Scientist: The target is a DUF5615 domain-containing protein from Candidatus Curtissbacteria.

Target sequence: MLVPKAISDEQVALISKKDKRILITKDEDFTEYSQDAIFGVIWLRIPQSDLKVLLSSFEKLLSAGESFSNKLVILKSNTWDILELGSWE

Starting minibinder: QSSYYTYLIQLTYDKKKDLLILRIIESEDDGDGEEEEFYLKKTKYKKGKPIYTLVNKKYKTLSNTVIGLIQVIANLLSKGNEKYLLDLLVNQ

Structure prediction before any mutation:
């Protein structure tokens, strides 16, 4: 009884919020989610062809001691910006 | 073929097995996604610091991004960041 799990954007956001899982994505649509609907987002602004740069940038981000809860992190080559996710107010 | 994926990551500690579980969901453009569990355990020490390695073999084809994510996490764990990463990626 092993069926591959199909995941919609709404299900991804729900899993993120419910399980407190950080979401890493190139998909801009996730940057519009409220912190009430998603735990936190790392939005990649690094071309997918640059996997080495993506991984080194991610390692630097994880080493920096930042909290990802309720944050939109815009991950760029070897640097990042941190914004608050919106709220339902 | 090149595609845009979305990743959900979680790191938890399994008290009964005394190991760390890195869970990654890789969601593809077609809406398909599978959660994979990667068991990470201290297998030796170097200069008093643990060295973490993957101890459950998964012979499914993994994307280079997933392989890279595992390596980044294991490397940071081996540098003594266990408590910090658990707080960062687990948030119990």

Every structure and outcome here comes from computer prediction, and none has been confirmed by experiment.

The first candidate is Q10E. On the binder's first strand, Gln10 hydrogen-bonds to the backbone of target Asp19 and rests against Arg21. Is the mutation predicted to sacrifice binding strength?

Colleague: Yes, a great deal of it, so the starting design remains our reference. Glu10 forms a salt bridge with Arg21 but loses the backbone bond. Glutamine's amide can donate a hydrogen bond and glutamate cannot, which may matter more here than pairing charges.

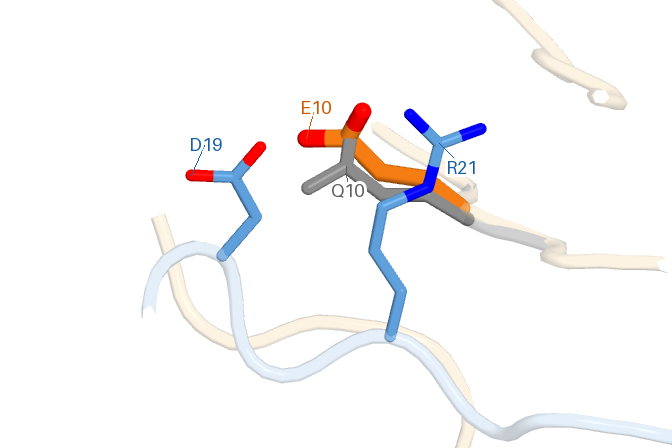
Q10E beside target Asp19 and Arg21, with the old side chain gray, the new one orange and target residues blue. Here and below, any dashes link polar atoms that lie close in one sampled model; the description keeps to bonds found in a majority of the models.

Scientist: Characterise the predicted outcome of E35D/N56P/L69M/E82I. The binder's loop residue Glu35 pairs with target Arg21, and Leu69, on the first helix, touches target Phe58. The other two make no steady contact.

Colleague: Impaired binding. Asp35 keeps the salt bridge and Met69 adds target Ile24, while binder Ile9 and Val72 lose contact with target Ile22 and Leu55, respectively. These mixed shifts don't identify a cause.

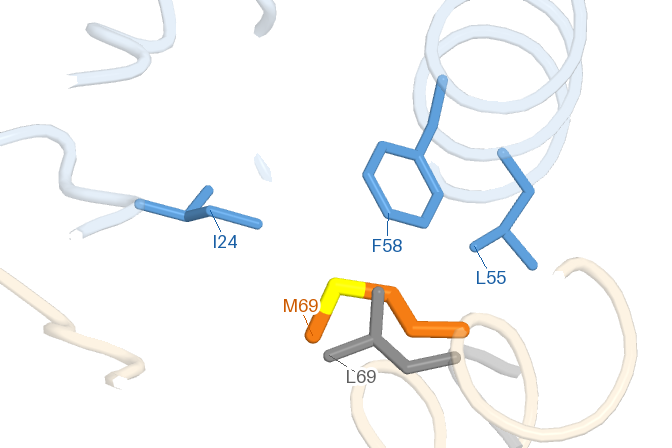
L69M with target Ile24, Leu55 and Phe58.

Scientist: Could you check whether V90A gives the target a stronger predicted partner? Val90, on the binder's second helix, only grazes target Asp19 and Lys20.

Colleague: No, an equivalent one, so the reference stands. Ala90 still brushes Lys20, and binder Asn91 picks up target Phe39. The valine seems to contribute little.

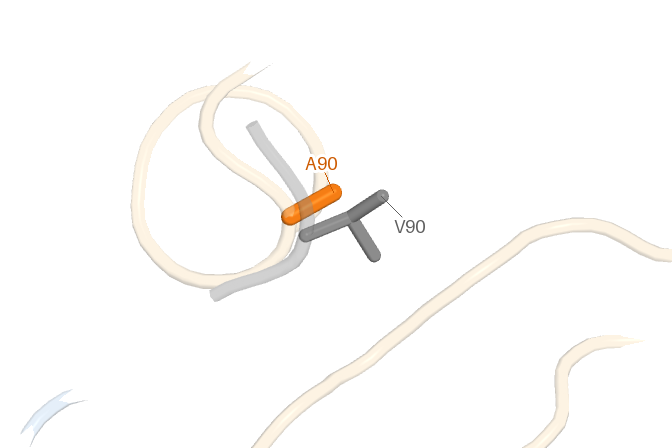
V90A, with no target residue near enough to draw.

Scientist: Does I25F/N64F/N75H/L88I hold onto the modelled target as well as before? Binder Ile25, on the second strand, touches target Ile15, and Asn64 skims Leu51. Asn75 hydrogen-bonds to target Glu59, and Leu88 lies against Leu62 and Phe68.

Colleague: Yes, about as well, and the reference stays. Phe25 turns to target Val3 and Ile7, Phe64 remains peripheral, His75 preserves the hydrogen bond, and Ile88 keeps Phe68. Each replacement retains its broad role, which may explain the tolerance.

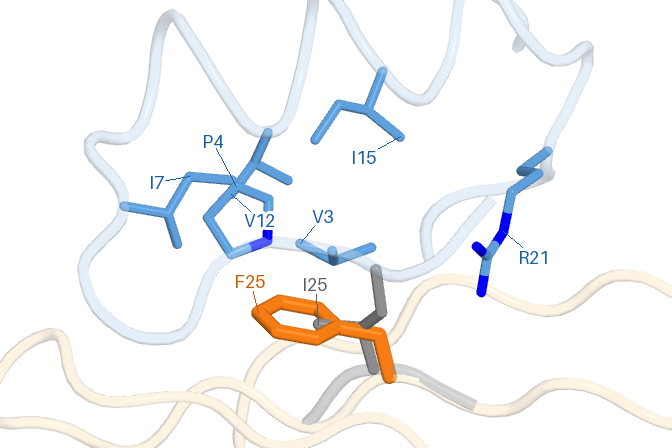
I25F amid target Val3, Pro4, Ile7, Val12, Ile15 and Arg21.

Scientist: V90G removes that side chain near target Asp19 and Lys20 altogether. Does it sacrifice predicted strength?

Colleague: No, predicted strength improves, and this becomes the reference. Gly90 has no steady target contact, so contacts don't explain the gain. Since alanine was neutral, glycine's backbone freedom might help the end of the helix settle.

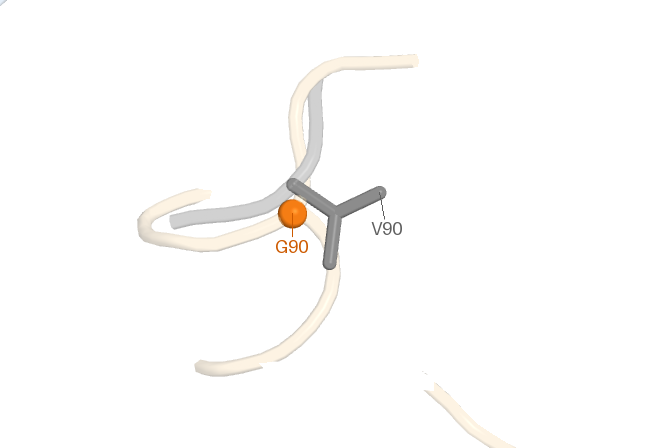
V90G, with no target residue within drawing range.

Scientist: What binding outcome is expected for Y5L? Binder Tyr5, just before the first strand, lightly touches target Ile24, Thr25 and Lys26.

Colleague: Essentially unchanged binding, so it isn't kept. The Leu5 backbone hydrogen-bonds to Thr25 and Lys26, but binder Asp32 and Gly33 let go of target Lys5. The gains and losses may cancel.

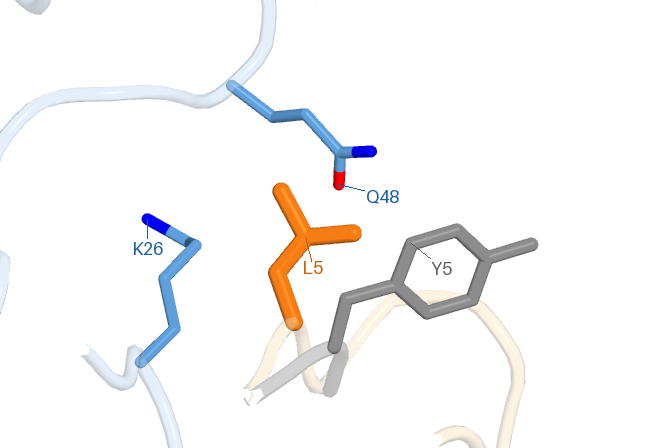
Y5L near target Lys26 and Gln48.

Scientist: Is L19K/E35D/L69M/L76A a stronger predicted partner than the reference? Binder Leu19 has no steady contact, Glu35 pairs with target Arg21, Leu69 meets Phe58, and Leu76 sits against Glu59 and Leu62.

Colleague: No, a weaker one. Asp35 keeps its salt bridge and Met69 again reaches target Ile24, but Ala76 loses both contacts. That lost packing is a plausible cost, although E35D and L69M also appeared together in an earlier setback.

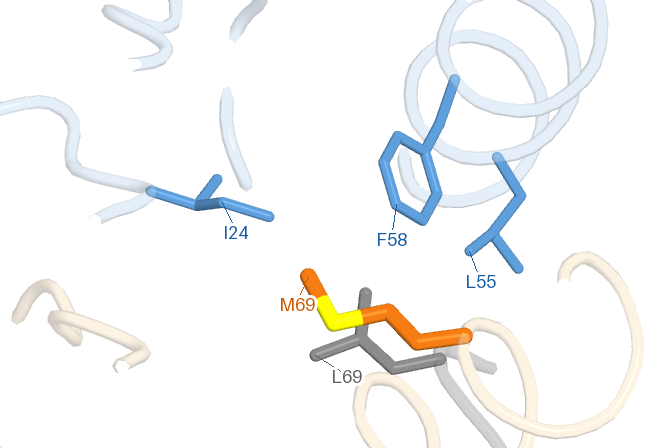
L69M alongside target Ile24, Leu55 and Phe58.

Scientist: In G33Q/G68L/V72M/N75H, binder Gly33 shares a backbone hydrogen bond with target Lys5. On the first helix, Gly68 grazes target Leu55, Val72 contacts Leu55, Phe58 and Glu59, and Asn75 bonds to Glu59. Is it predicted to hold on as well?

Colleague: No, far less well. The prediction finds no reliable binding arrangement, so new contacts can't be read. Enlarging both 68 and 72 could crowd the target helix, though the loop mutation may also contribute.

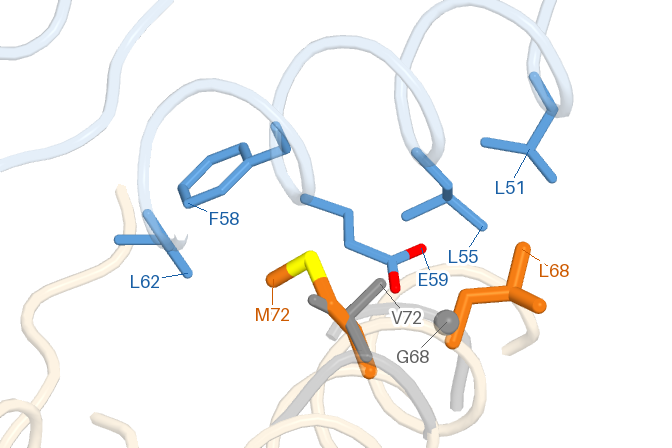
V72M and G68L facing target Leu51, Leu55, Phe58, Glu59 and Leu62.

Scientist: Does L8M/I25V/E35R/L88M sacrifice modelled strength? Binder Leu8 nestles among target Val12, Ile15, Ser16, Arg21 and Leu23. Ile25 touches target Ile15, Glu35 pairs with Arg21, and Leu88 covers Leu62 and Phe68.

Colleague: Yes, the predicted loss is large. Met8 keeps most of its neighbours, but Val25 trades Ile15 for target Val3, Arg35 loses the salt bridge, and Met88 shifts to target Ser67. Reversing a charge beside Arg21 while loosening hydrophobic packing could account for it.

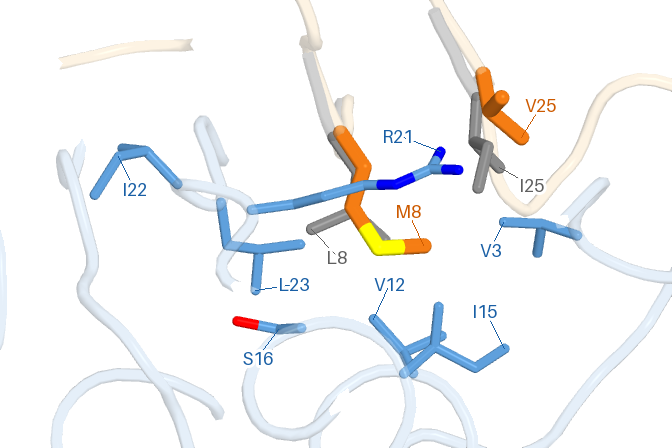
L8M and I25V with target Val3, Val12, Ile15, Ser16, Arg21 and Leu23.

Scientist: Characterise the prediction for I25Q/D32N/Y84D/L89A. Binder Ile25 contacts target Ile15, and Asp32 contacts Lys5. On the second helix, Tyr84 lies against target Leu62 and Gly65 and bonds to their backbones, while Leu89 skims Ile22, Leu62 and Phe68.

Colleague: Severely impaired binding. Gln25 and Asn32 make only glancing contact, Asp84 keeps just Gly65, and Ala89 makes none. Hydrophobic bulk disappears in several places, but no single mutation can be blamed.

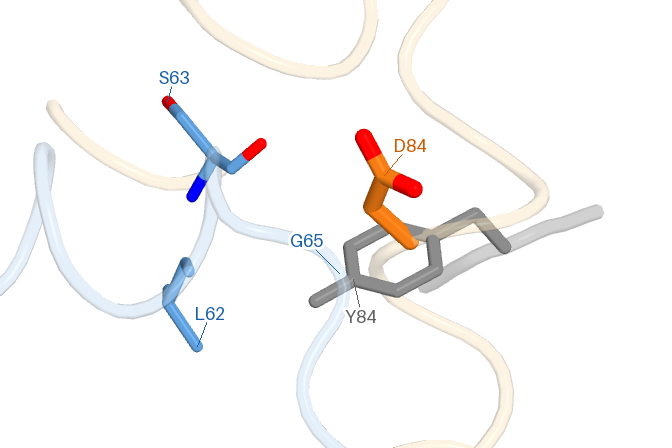
Y84D near target Leu62, Ser63 and Gly65, with the old binder overlaid on the new pose.

Scientist: Would Q10N/R23K/S78N/L88S make a stronger partner in the prediction? Binder Gln10 rests on target Arg21, Arg23 grazes it, Ser78 has no steady contact, and Leu88 meets Leu62 and Phe68.

Colleague: No, a weaker one. Asn10 bonds to the backbone of target Lys20, and Ser88 to that of Glu66. However, Ser88 gives up Leu62, and Lys23 brings positive charge close to Arg21. Repulsion and reduced packing may outweigh the new bonds.

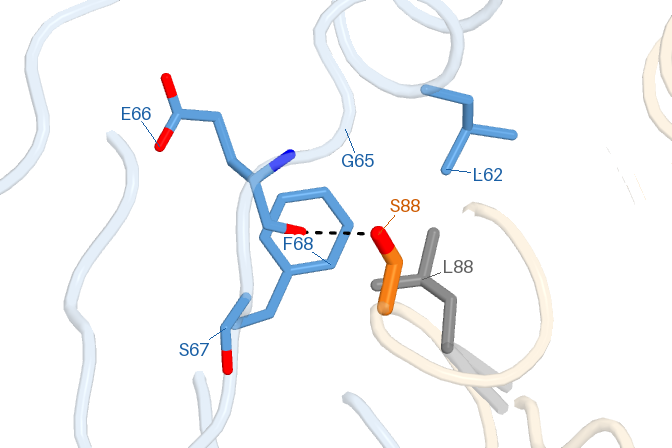
L88S beside target Leu62, Gly65, Glu66, Ser67 and Phe68.

Scientist: Binder Gly31 sits in a loop, just brushing target Lys5, Ala6 and Ile7. Is G31I expected to hold on as well?

Colleague: Yes, just as well, leaving the reference in place. Ile31 brushes the same residues, and the backbone bond between binder Gly33 and target Lys5 disappears. The added bulk apparently finds no pocket.

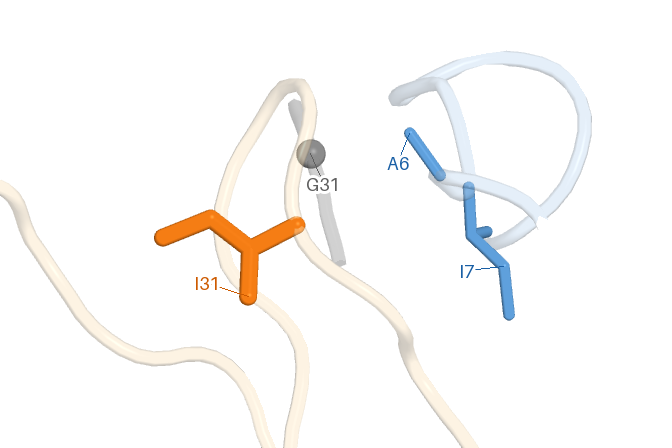
G31I next to target Ala6 and Ile7.

Scientist: Does Y7F/R23A/I25A/E35Q cost predicted strength? Binder Tyr7 pairs its backbone with target Ile24, Ile25 touches Ile15, and Arg23 skims Arg21, which forms a salt bridge with Glu35.

Colleague: Yes, predicted strength drops. Phe7 preserves the backbone bond, and Ala23 still skims Arg21. Ala25 loses Ile15, and Gln35 replaces the salt bridge with a neutral hydrogen bond. Either of those could contribute.

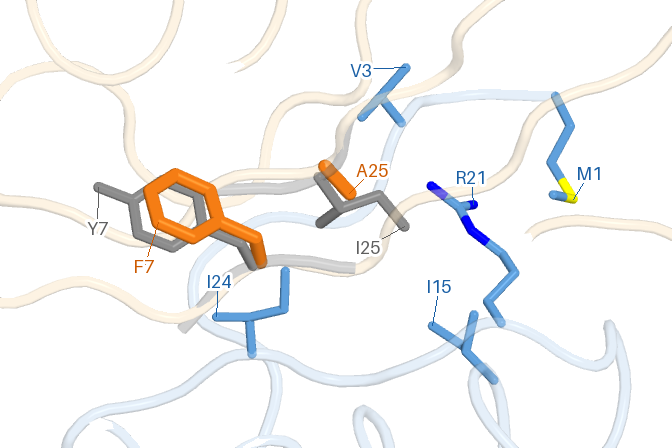
Y7F and Ile25's replacement by alanine, shown with target Met1, Val3, Ile15, Arg21 and Ile24.

Scientist: How is binding expected to respond to T65F? Thr65, on the binder's first helix, touches target Leu51.

Colleague: It is about unchanged, so the mutation isn't carried forward. Phe65 adds target Leu54, while the binder's loop at 32 and 33 releases target Lys5. There seems to be room for a ring, without a net benefit.

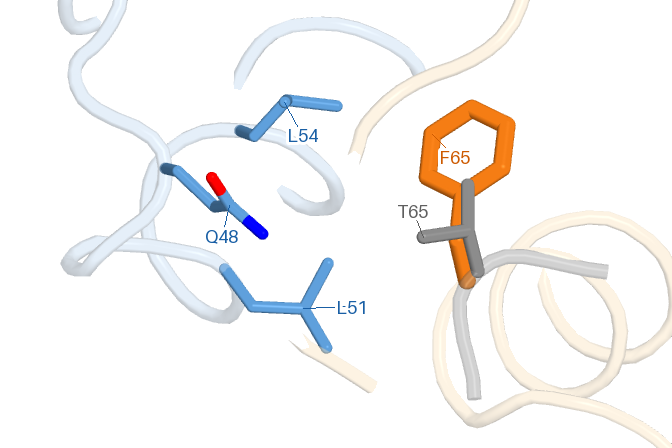
T65F with target Gln48, Leu51 and Leu54.

Scientist: Could you check whether Y4T/T6S/D32K/Y84E is a stronger predicted partner? Binder Tyr4 touches target Lys26 and Asp27, and Thr6 contacts Leu23 and hydrogen-bonds to Thr25. Asp32 meets target Lys5, and Tyr84 engages Leu62 and Gly65.

Colleague: No, a comparable one, and the reference holds. Thr4 keeps both contacts, Ser6 keeps the hydrogen bond, and Lys32 only grazes Lys5. Glu84 leaves the interface while binder Leu85 picks up Leu62. Tyr84 therefore looks dispensable, despite its contacts.

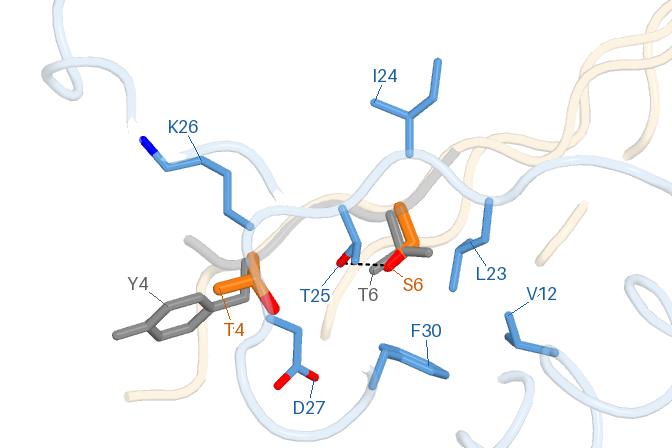
T6S and Y4T near target Leu23, Ile24, Thr25, Lys26, Asp27 and Phe30.

Scientist: Does Y7T/I9A/G31R/L88D keep its modelled hold? Binder Tyr7 and Ile9 pair their backbones with target Ile24 and Ile22, and the Ile9 side chain touches both. Gly31 skims target Lys5 to Ile7, and Leu88 lies on Leu62 and Phe68.

Colleague: No, it holds far less well and adopts a different pose. Thr7, Ala9 and Asp88 have no steady contacts, and Arg31 merely brushes the target. Trimming the pairing strand while putting a charge against a hydrophobic patch probably undermines both anchors.

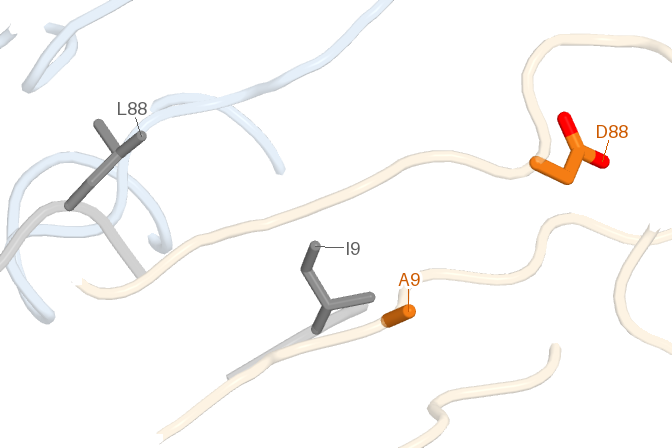
I9A and L88D, with the old binder overlaid on the new pose and no target residue near enough to draw.

Scientist: Does S2P/L69F/Y84E/D87N sacrifice predicted strength? Binder Ser2 and Asp87 have no steady contacts, Leu69 touches target Phe58, and Tyr84 engages Leu62 and Gly65.

Colleague: No, predicted strength improves, making this the reference, with V90G retained. Phe69 spans target Ile24, Leu54, Leu55 and Phe58. Pro2, Glu84 and Asn87 stay off the target, and binder Leu85 takes up Leu62. The rigid ring may fill that hydrophobic hollow better than leucine or methionine, though L69F never appears alone.

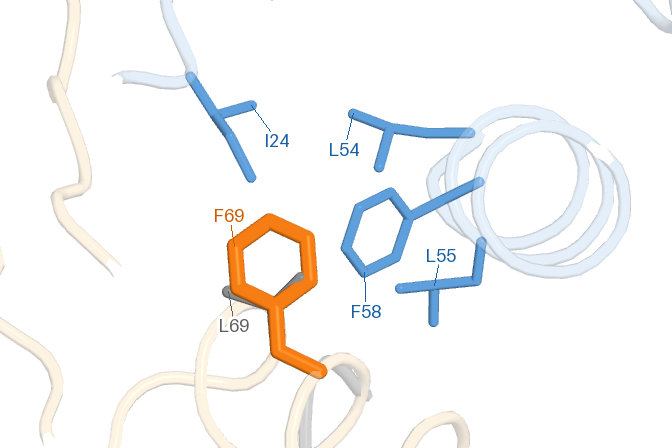
L69F among target Ile24, Leu54, Leu55 and Phe58.

Scientist: Characterise the predicted outcome of Y5H/L8N/E35K/L76I. Binder Tyr5 skims target Ile24 to Lys26, and Leu8 occupies the patch around Val12, Ile15 and Leu23. Glu35 pairs with target Arg21, and Leu76 touches Glu59 and Leu62.

Colleague: Greatly impaired binding. His5 and Ile76 keep the old contacts, but Asn8 retains only Arg21, and Lys35 puts a like charge beside that arginine. Abandoned hydrophobic packing and repulsion are the likely costs.

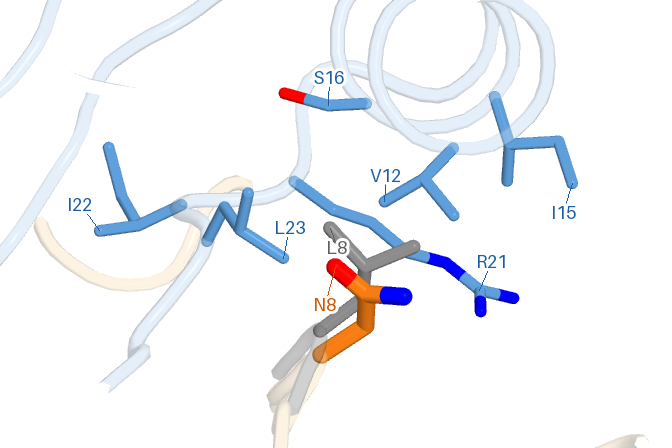
L8N with target Val12, Ile15, Ser16, Arg21, Ile22 and Leu23.

Scientist: Which design comes out best overall?

Colleague: The one carrying S2P/L69F/Y84E/D87N/V90G. It is predicted to bind better than the start, with a confidently modelled interface.

Final sequence: QPSYYTYLIQLTYDKKKDLLILRIIESEDDGDGEEEEFYLKKTKYKKGKPIYTLVNKKYKTLSNTVIGFIQVIANLLSKGNEKELLNLLGNQ

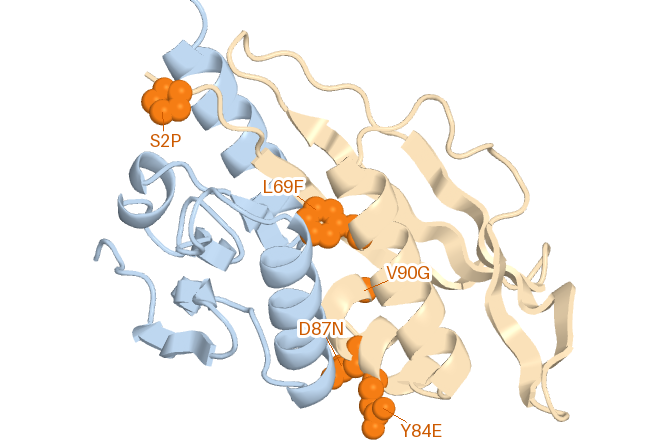
The final complex, with the target pale blue, the binder pale orange and side chains that differ from the start as orange spheres.

Scientist: What does this target want from a binder?

Colleague: The predictions favor a paired strand backed by hydrophobic helices. Binder Tyr7 and Ile9 bond to the backbones of target Ile24 and Ile22, and position 6 offers a hydroxyl to Thr25. Position 8 suits leucine against target Val12, Ile15 and Leu23, with a sizeable hydrophobic residue nearby at 25. Around target Arg21, they favor glutamine at binder position 10 and glutamate at 35.

On the helices, they favor phenylalanine at 69 against target Phe58 and its neighbours, compact residues at 68 and 72, and leucine-like side chains at 76, 85 and 88 around target Leu62 and Phe68. Binder Asn75 and Lys79 give target Glu59 polar partners. Glycine at 90 helps for reasons the contacts leave open, while 5, 31 and 65 tolerate the replacements tried.

They disfavor glutamate at 10, positive charge near target Arg21, small or polar replacements at 8, 9, 25, 76 and 88, and enlarging 68 and 72 together. Only the first of these is isolated by a single mutation, so the others are inferences from combined changes.